# Side-chain substitutions in a minibinder against a DMP19 family protein

The target was a DMP19 family protein from Flavobacteriaceae.

Target sequence: MLKRQDLQNEWENIVAKGTLQYNLLNRDERVWFNIEPLTNSGLIDHYTNYGAEKKPDLIEDLNYLGLNEISNLFQEVNNFFKEKKPPKNIEDRNNEIFDWSDEKKETLENNEKIFWSKVNFLEKILLSHINKNIIADNR

Starting binder: MSSGLSWLERIQERNRERFREVMRVALEELERKENLTPFDREQLEAVRRYLEEGLPPYEARRRAGPAYDIAADLLKQ

This is the structural model for those sequences.
């Protein structure tokens, strides 16, 4: 079983394919492409900066790994937006978040804390997925 | 009644600092490459402009997304 640091070249290939040819990622590759950035930047950055506009399949991919507790954190925040999904435009997302009630903003902070409390488990599950379903299958 | 704006602003500032740190790693990695493709050069330009405050973060991330994604994992190790 390879460690994540042993997979950096494979990650570069996934990033190139996902950026240029997203629809050609198979499910297992897509899961890695969409979830890896969360382990670096977390939930709040996903909404306030970059991620929410490019990864519409995130909830499905987290659930595919059995990470429903984590996907629910994102789903709960998605439901705070007017259309129940984050706007693609970063200014529109941040303008909505700025106008949210104190209770919604408190939920956003709490969900960020819960996400980080689970990130090591997420990384472990994701690494196992990569080894079993991407590396082993590609030989 | 709530201090939500204060804590959210602190988190966003921390995220901006991490973003900048990732972009510094991306710069180092792109400058270290012996054979830059045309796309590598475009990413390098975007990263340089961002670090010189000539490009907003979201635009830099859009143009240099692959370099950012690669660098973010390197920084985490």
């Amino acid at each position: 079983m390879l460690k994540r640091q042993d997979l950096q070249n494979e990650w570069e290939n996934i990033v190139a394919k996902g950026t240029l040819q997203y629809n050609l990622l198979n499910r297992d590759e897509r899961v890695w492409f969409n979830i890896e950035p969360l382990t670096n930047s977390g939930l709040i950055d996903h909404y306030t900066n970059y991620g929410a506009e490019k990864k519409p399949d995130l909830i499905e991919d987290l659930n595919y790994l059995g990470l429903n507790e984590i996907s629910n954190l994102f789903q709960e925040v998605n439901n705070f937006f007017k259309e129940k999904k984050p706007p693609k435009n970063i200014e529109d997302r941040n303008n909505e978040i700025f106008d949210w009630s104190d209770e919604k903003k408190e939920t956003l902070e709490n969900n960020e804390k819960i996400f980080w409390s689970k990130v090591n488990f997420l990384e472990k599950i994701l690494l196992s997925h990569i080894n079993k379903n991407i590396i082993a299958d590609n030989r | 009644m709530s201090s939500g704006l204060s804590w959210l602003e602190r988190i966003q500032e921390r995220n901006r600092e991490r973003f900048r740190e990732v972009m510094r790693v991306a710069l180092e990695e792109l400058e270290r490459k012996e054979n830059l493709t045309p796309f590598d050069r475009e990413q390098l330009e975007a990263v340089r402009r961002y670090l010189e405050e000539g490009l907003p973060p979201y635009e830099a991330r859009r143009r240099a997304g692959p370099a950012y994604d690669i660098a973010a994992d390197l920084l985490k190790q």

All structures and outcomes described here came from computation, and none was measured in an experiment.

## Trial 1: Ala72Gln/Gln77Asp

In the binder, Ala72 on helix 3 grazed target Asn40, and the terminal Gln77 brushed target Gln5 and Gln8. Predicted binding was far weaker than for the starting design, which remained the running best. No reliable bound pose emerged, leaving the cause unclear.

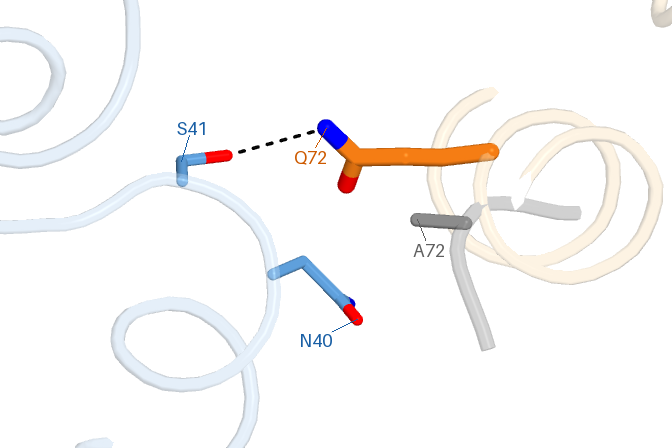
Ala72Gln beside target Asn40 and Ser41, with the old side chain in gray, the new one in orange and target residues in blue. The close-ups each come from a single predicted structure, whose polar contacts are dashed; the description keeps to bonds found in a majority of the models.

## Trial 2: Asn15Phe/Tyr58Phe

Asn15 on helix 1 made only slight contact with target Asp45, while Tyr58 on helix 3 had no lasting partner. The variant was expected to be a stronger binder and became the running best. Phe15 packed against target Ile44, Asp45 and Asn49, and Phe58 against target Ile90. Elsewhere, binder Lys33 gained a salt bridge to target Glu12, and binder Phe39 settled on target Ala16 and Thr19. Added nonpolar contact probably helped, though neither substitution was tested alone.

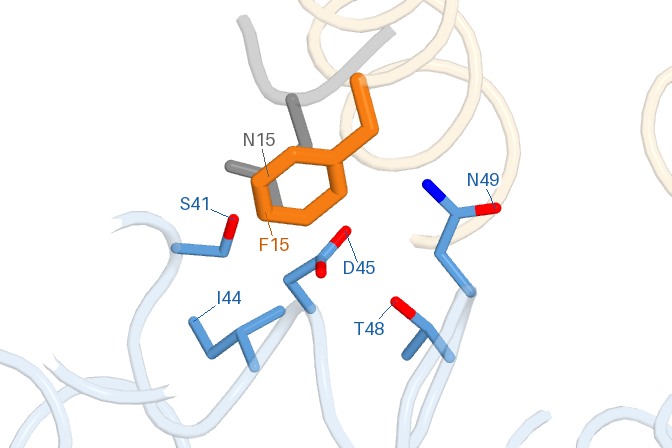
Asn15Phe with target Ser41, Ile44, Asp45, Thr48 and Asn49.

## Trial 3: Leu5Lys/Ile70Val

Loop residue Leu5 had no consistent target contact. Ile70 on helix 3 packed against target Glu12 and Val15 and made a backbone hydrogen bond to Gln8. The pair was computed to be strongly unfavorable, and no dependable pose was found. Valine is one carbon shorter and less suited to helices, which may have loosened this patch.

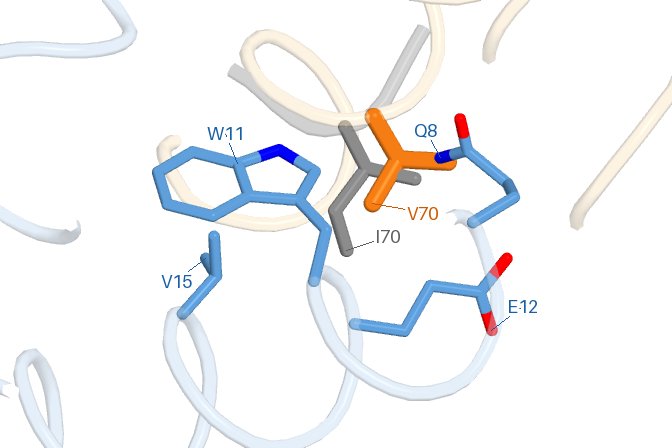
Ile70Val with target Gln8, Trp11, Glu12 and Val15.

## Trial 4: Phe39Leu/Leu74Val

Phe39 on helix 2 covered target Ala16, Thr19 and Leu20, and Leu74 on helix 3 rested on target Gln8. By the model, this variant was much less likely to bind. Leu39 reached only Leu20, Val74 scarcely met Gln8, and the binder's Lys33 salt bridge disappeared. Both smaller side chains apparently left target surface uncovered.

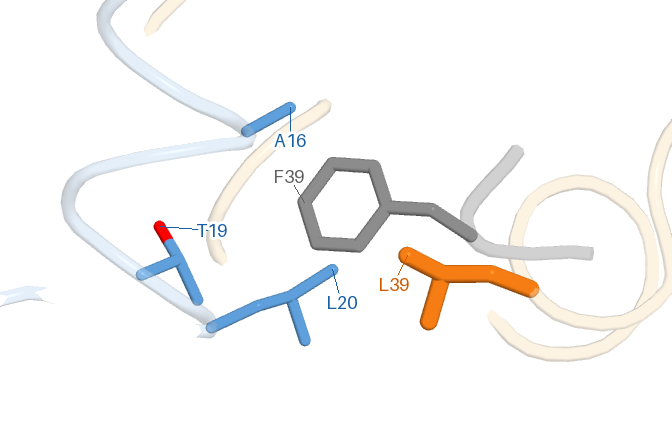
Phe39Leu with target Ala16, Thr19 and Leu20.

## Trial 5: Arg18Gln/Arg62Met

Arg18 on helix 1 lightly touched target Asn40, whereas Arg62 on helix 3 had no regular contact. Predicted binding fell sharply. Gln18 had no steady partner and Met62 just reached target Tyr50. Binder Lys33 lost its salt bridge, and binder Tyr68 its hydrogen bond to target Ser41. The local changes explained little, but these distant losses suggested a shifted pose.

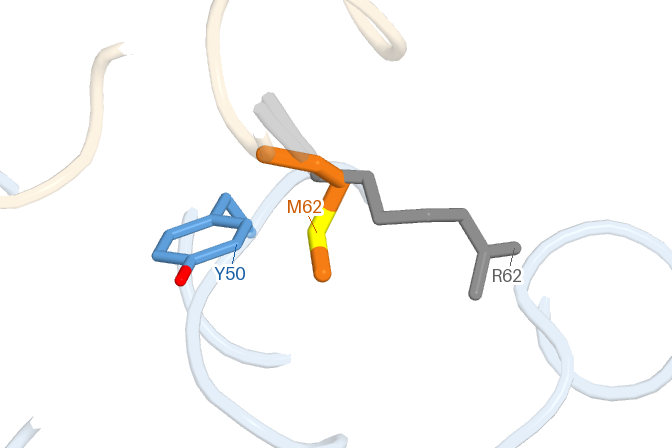
Arg62Met beside target Tyr50.

## Trial 6: Lys76Pro/Gln77Met

Lys76, at the end of helix 3, formed a salt bridge with target Glu123, hydrogen-bonded to Thr39 and packed on Asn40. Gln77 skimmed target Gln5. The variant was expected to be a far weaker binder and could not be placed with confidence. Proline removes the charge and disrupts helical hydrogen bonding, making it the likelier cause.

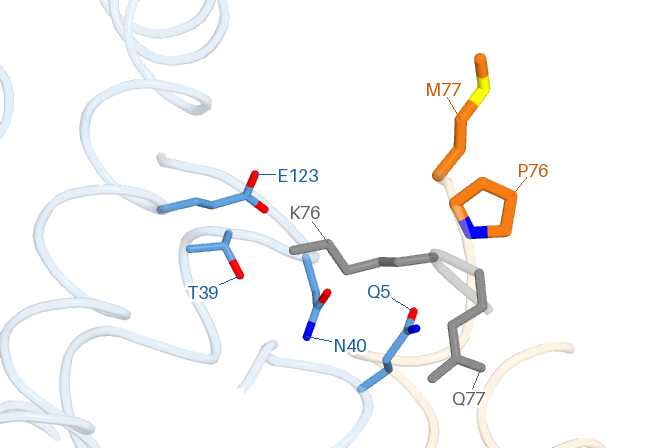
Lys76Pro/Gln77Met laid onto the earlier design's pose, with target Gln5, Thr39, Asn40 and Glu123.

## Trial 7: Phe39Tyr/Arg61His

Phe39 spanned target Ala16, Thr19 and Leu20. Arg61 on helix 3 packed on target Asn49 and Tyr50, hydrogen-bonded to the Asn49 backbone and paired with Glu53, though it lay near the positive Arg93. These substitutions were computed to be highly unfavorable. Tyr39 kept only Leu20, and His61 only Tyr50. The added hydroxyl may have fitted poorly, and histidine probably lacked the reach for arginine's polar contacts.

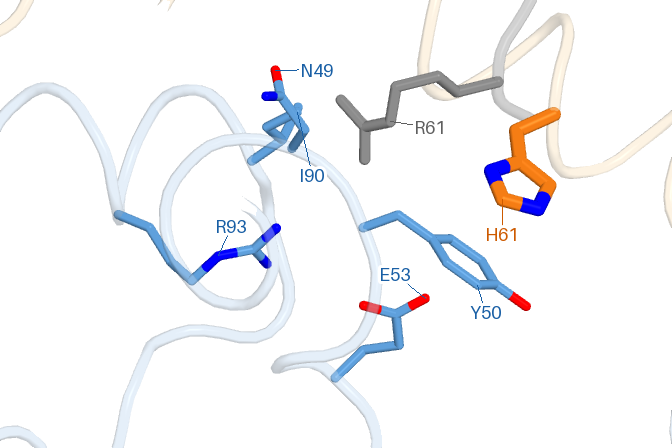
Arg61His with target Asn49, Tyr50, Glu53, Ile90 and Arg93.

## Trial 8: Phe39Met/Asp73Lys

The Phe39 substitution was paired with one at Asp73 on helix 3, which bridged to target Arg4 and hydrogen-bonded to Asn40 but sat near the negative Glu36. Predicted binding was much weaker. Met39 also retained only Leu20. Lys73 packed on target Gln8, Trp11 and Glu36 and hydrogen-bonded to Gln8 and the Arg4 backbone. These gains apparently could not offset the lost Arg4 salt bridge and Phe39 packing.

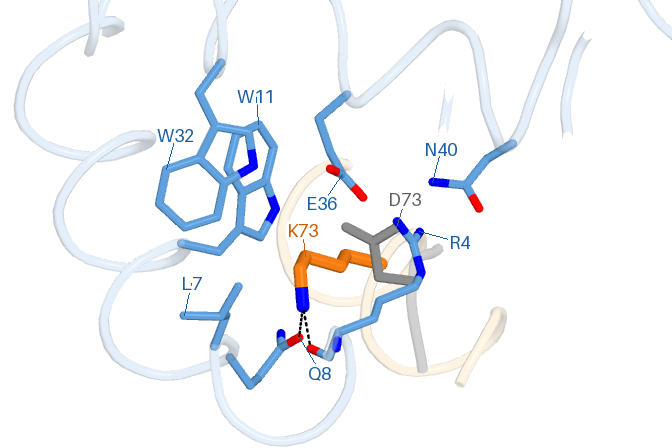
Asp73Lys with target Arg4, Leu7, Gln8, Trp11, Trp32, Glu36 and Asn40.

## Trial 9: Gln12Met/Ile70Val

Gln12 on helix 1 grazed target Thr48 and Asn94, and Ile70 lay against target Glu12 and Val15. The model made this variant far less likely to bind and gave no trustworthy pose. Val70 had now accompanied this result with two different partners, which pointed to a need for isoleucine without proving it.

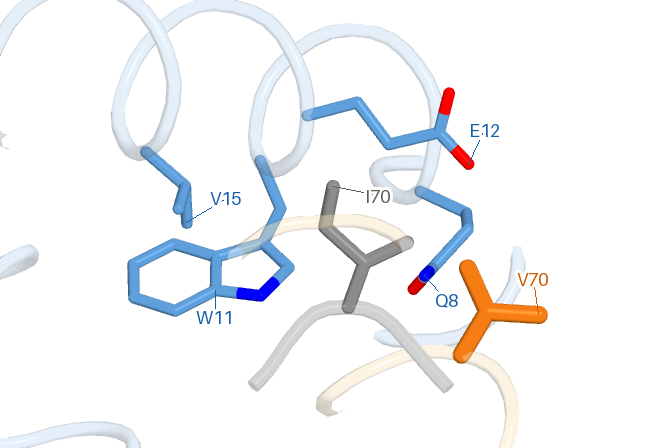
Ile70Val beside target Gln8, Trp11, Glu12 and Val15.

## Trial 10: Lys33Glu/Asp73Tyr

Loop residue Lys33 paired with target Glu12, and Asp73 with target Arg4. The change was computed to be very unfavorable. Glu33 had no steady contact, while Tyr73 packed broadly on target Arg4, Gln8, Trp11, Trp32 and Glu36. Binder Phe39 lost target Ala16. The charge reversal facing Glu12 may have outweighed the new packing, although tyrosine itself could have contributed.

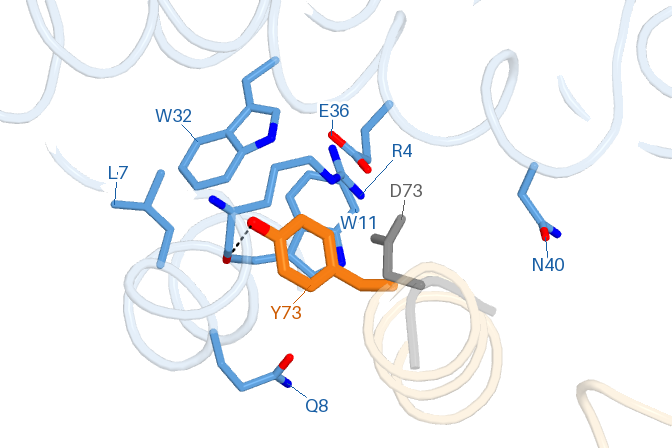
Asp73Tyr with target Arg4, Leu7, Gln8, Trp11, Trp32, Glu36 and Asn40.

## Trial 11: Leu8Ile/Leu74His

Leu8 on helix 1 brushed target Thr48, Asn94 and Phe98, and Leu74 packed on target Gln8. Predicted binding was far weaker. Ile8 lost those light contacts, and His74 still lay on Gln8. Such small differences did not explain so large a drop.

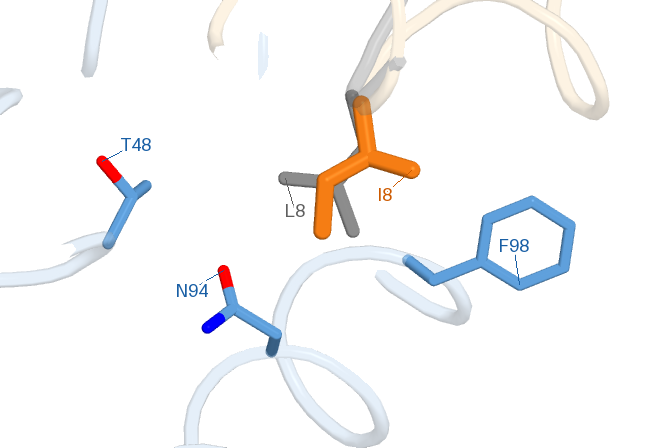
Leu8Ile with target Thr48, Asn94 and Phe98.

## Trial 12: Phe15Leu/Arg62Gln

Phe15 lay across target Ile44, Asp45 and Asn49, while Arg62 had no stable partner. The variant was expected to be a weaker binder. Leu15 held only Asp45, and Gln62 stayed out of steady contact. This suggested that the breadth of the ring at position 15 mattered beyond hydrophobicity alone.

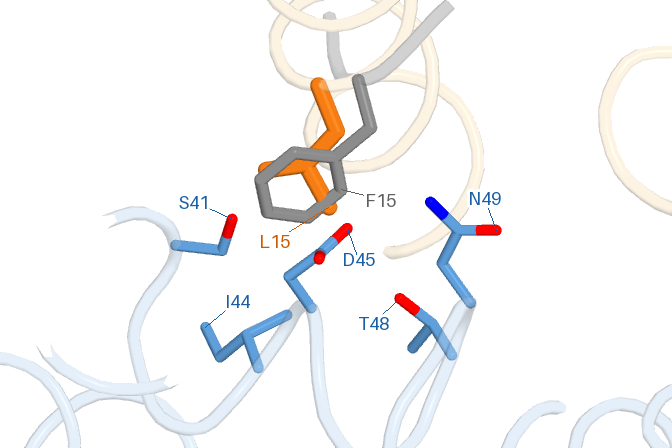
Phe15Leu with target Ser41, Ile44, Asp45, Thr48 and Asn49.

## Trial 13: Arg18Leu/Phe58Ala

Arg18 was in marginal contact with target Asn40, and Phe58 packed on target Ile90. By the model, binding became much less likely. Leu18 found no steady partner, Ala58 hardly reached Ile90, and the binder's Lys33 salt bridge was again lost. Removing the ring probably cost a useful hydrophobic contact.

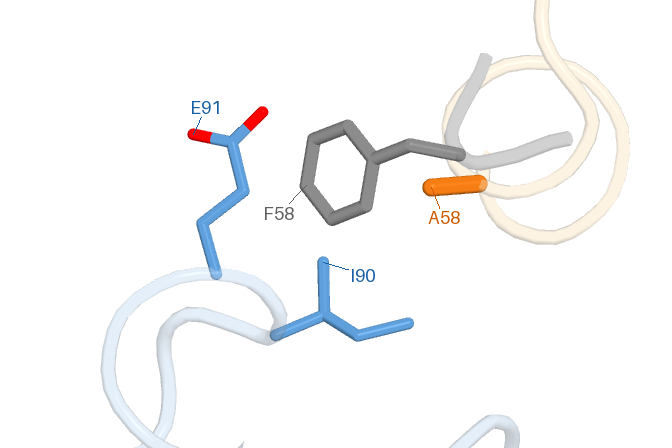
Phe58Ala with target Ile90 and Glu91.

## Trial 14: Arg61Phe/Ala72Val

Arg61 engaged target Asn49, Tyr50 and Glu53, and Ala72 now packed on target Asn40. The pair was computed to be severely unfavorable, with no convincing pose. Phenylalanine cannot supply arginine's side-chain hydrogen bonds, and valine may have crowded Asn40, as glutamine might have in trial 1.

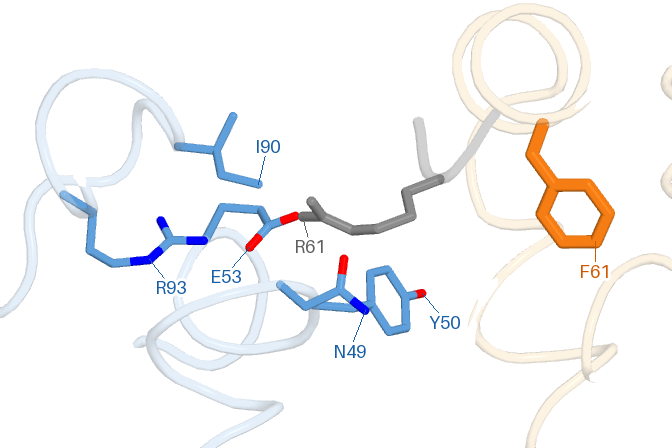
Arg61Phe laid onto the earlier design's pose, with target Asn49, Tyr50, Glu53, Ile90 and Arg93.

## Trial 15: Gly65Ile/Asp73Phe

Gly65 on helix 3 made a backbone hydrogen bond to target Tyr50. Asp73 bonded to target Arg4 and Asn40 while lying close to the like-charged Glu36. Predicted binding was stronger, and this variant became the running best. Ile65 packed on Tyr50, joined by binder Phe15 and Tyr68. Phe73 nestled among target Arg4, Leu7, Gln8, Trp11, Trp32 and Glu36. Nonpolar burial and relief of repulsion plausibly repaid the lost polar bonds, though the credit could not be divided. Tyr73 had packed similarly, but carried a hydroxyl and came with Lys33Glu.

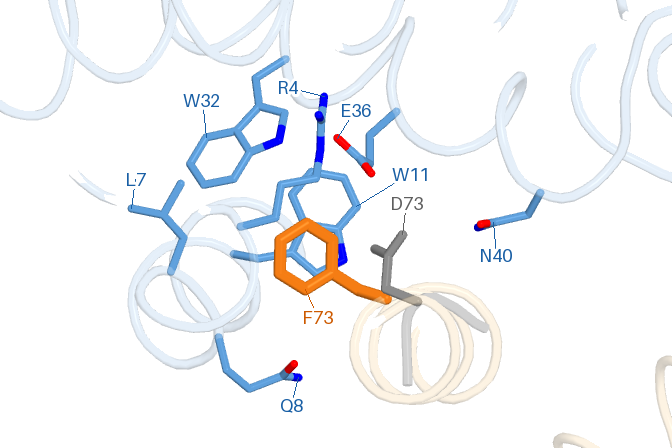
Asp73Phe with target Arg4, Leu7, Gln8, Trp11, Trp32, Glu36 and Asn40.

## Trial 16: Trp7Arg/Phe58Val

Trp7 on helix 1 packed on target Ile97, Lys105, Leu108 and Glu109, also hydrogen-bonding to the last. Phe58 rested on target Ile90. The variant was less likely to bind, by the model, than the new running best. Arg7 formed a salt bridge with Glu109 but lost the other packing and approached the positive target Lys113. Val58 only grazed Ile90. One charge pair seemed a poor replacement for two aromatic contacts.

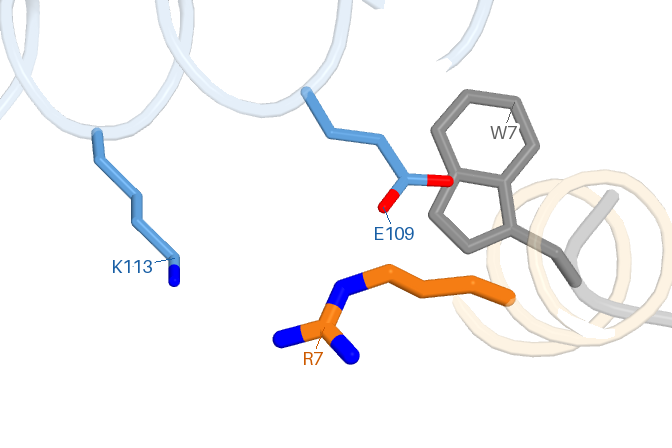
Trp7Arg, with the old binder laid onto the new pose, beside target Glu109 and Lys113.

## Trial 17: Lys33Asn/Lys76Ala

Lys33 paired with target Glu12, while Lys76 bridged to target Glu36 and Glu123 and hydrogen-bonded to Thr39. Predicted binding dropped steeply, and no reliable pose remained. Removing both positive charges probably left these acidic sites without partners.

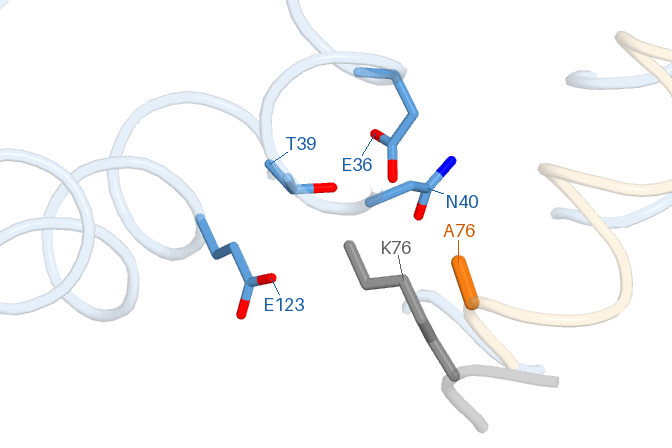
Lys76Ala laid onto the earlier design's pose, with target Glu36, Thr39, Asn40 and Glu123.

## Trial 18: Arg18Glu/Arg61Gln

In the running best, Arg18 formed a salt bridge with target Asp45, and Arg61 hydrogen-bonded to target Asn49. Predicted binding was essentially unchanged, and the substitutions were not kept. Glu18 placed a like charge near Asp45, and Gln61 only brushed target Asn49 and Ile90. The contacts did not explain this tolerance, but neither arginine appeared essential in this background.

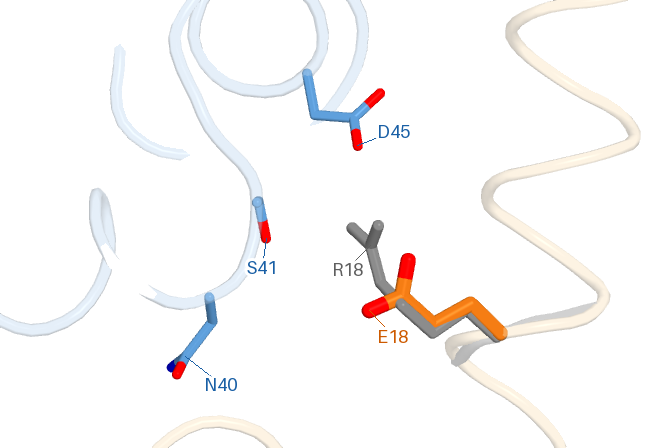
Arg18Glu with target Asn40, Ser41 and Asp45.

## The final design

The best design overall came from trial 15 and carried Asn15Phe/Tyr58Phe/Gly65Ile/Asp73Phe. It had a confidently modelled interface and was expected to be a far stronger binder than the start.

Final binder: MSSGLSWLERIQERFRERFREVMRVALEELERKENLTPFDREQLEAVRRYLEEGLPPFEARRRAIPAYDIAAFLLKQ

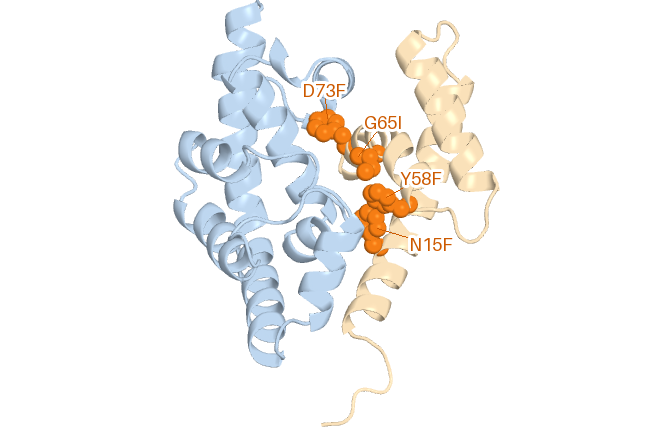
The final complex, with the target in pale blue, the binder in pale orange and side chains that differ from the start as orange spheres.

## What this target wants from a binder

The predictions favored broad nonpolar side chains, although every trial paired two substitutions, so individual preferences remain inferences. On binder helix 1, they favored Trp7 against target Ile97 and Leu108, and Phe15 beside target Asp45, Asn49 and Tyr50. On helix 2, only phenylalanine at position 39 covered target Ala16, Thr19 and Leu20 together. On helix 3, they favored Phe58 on target Ile90, Ile65 on Tyr50, Ile70 on Glu12 and Val15, and Phe73 beside Leu7, Trp11 and Trp32.

They also favored lysine at binder position 33, facing target Glu12, and at 76, facing target Glu36 and Glu123. Binder positions 18 and 61 looked more tolerant in the final design.

The changes to avoid, by the model, were shrinking the aromatic side chains or Ile70, enlarging Ala72, replacing Leu74 with valine or histidine, and removing either of those lysines.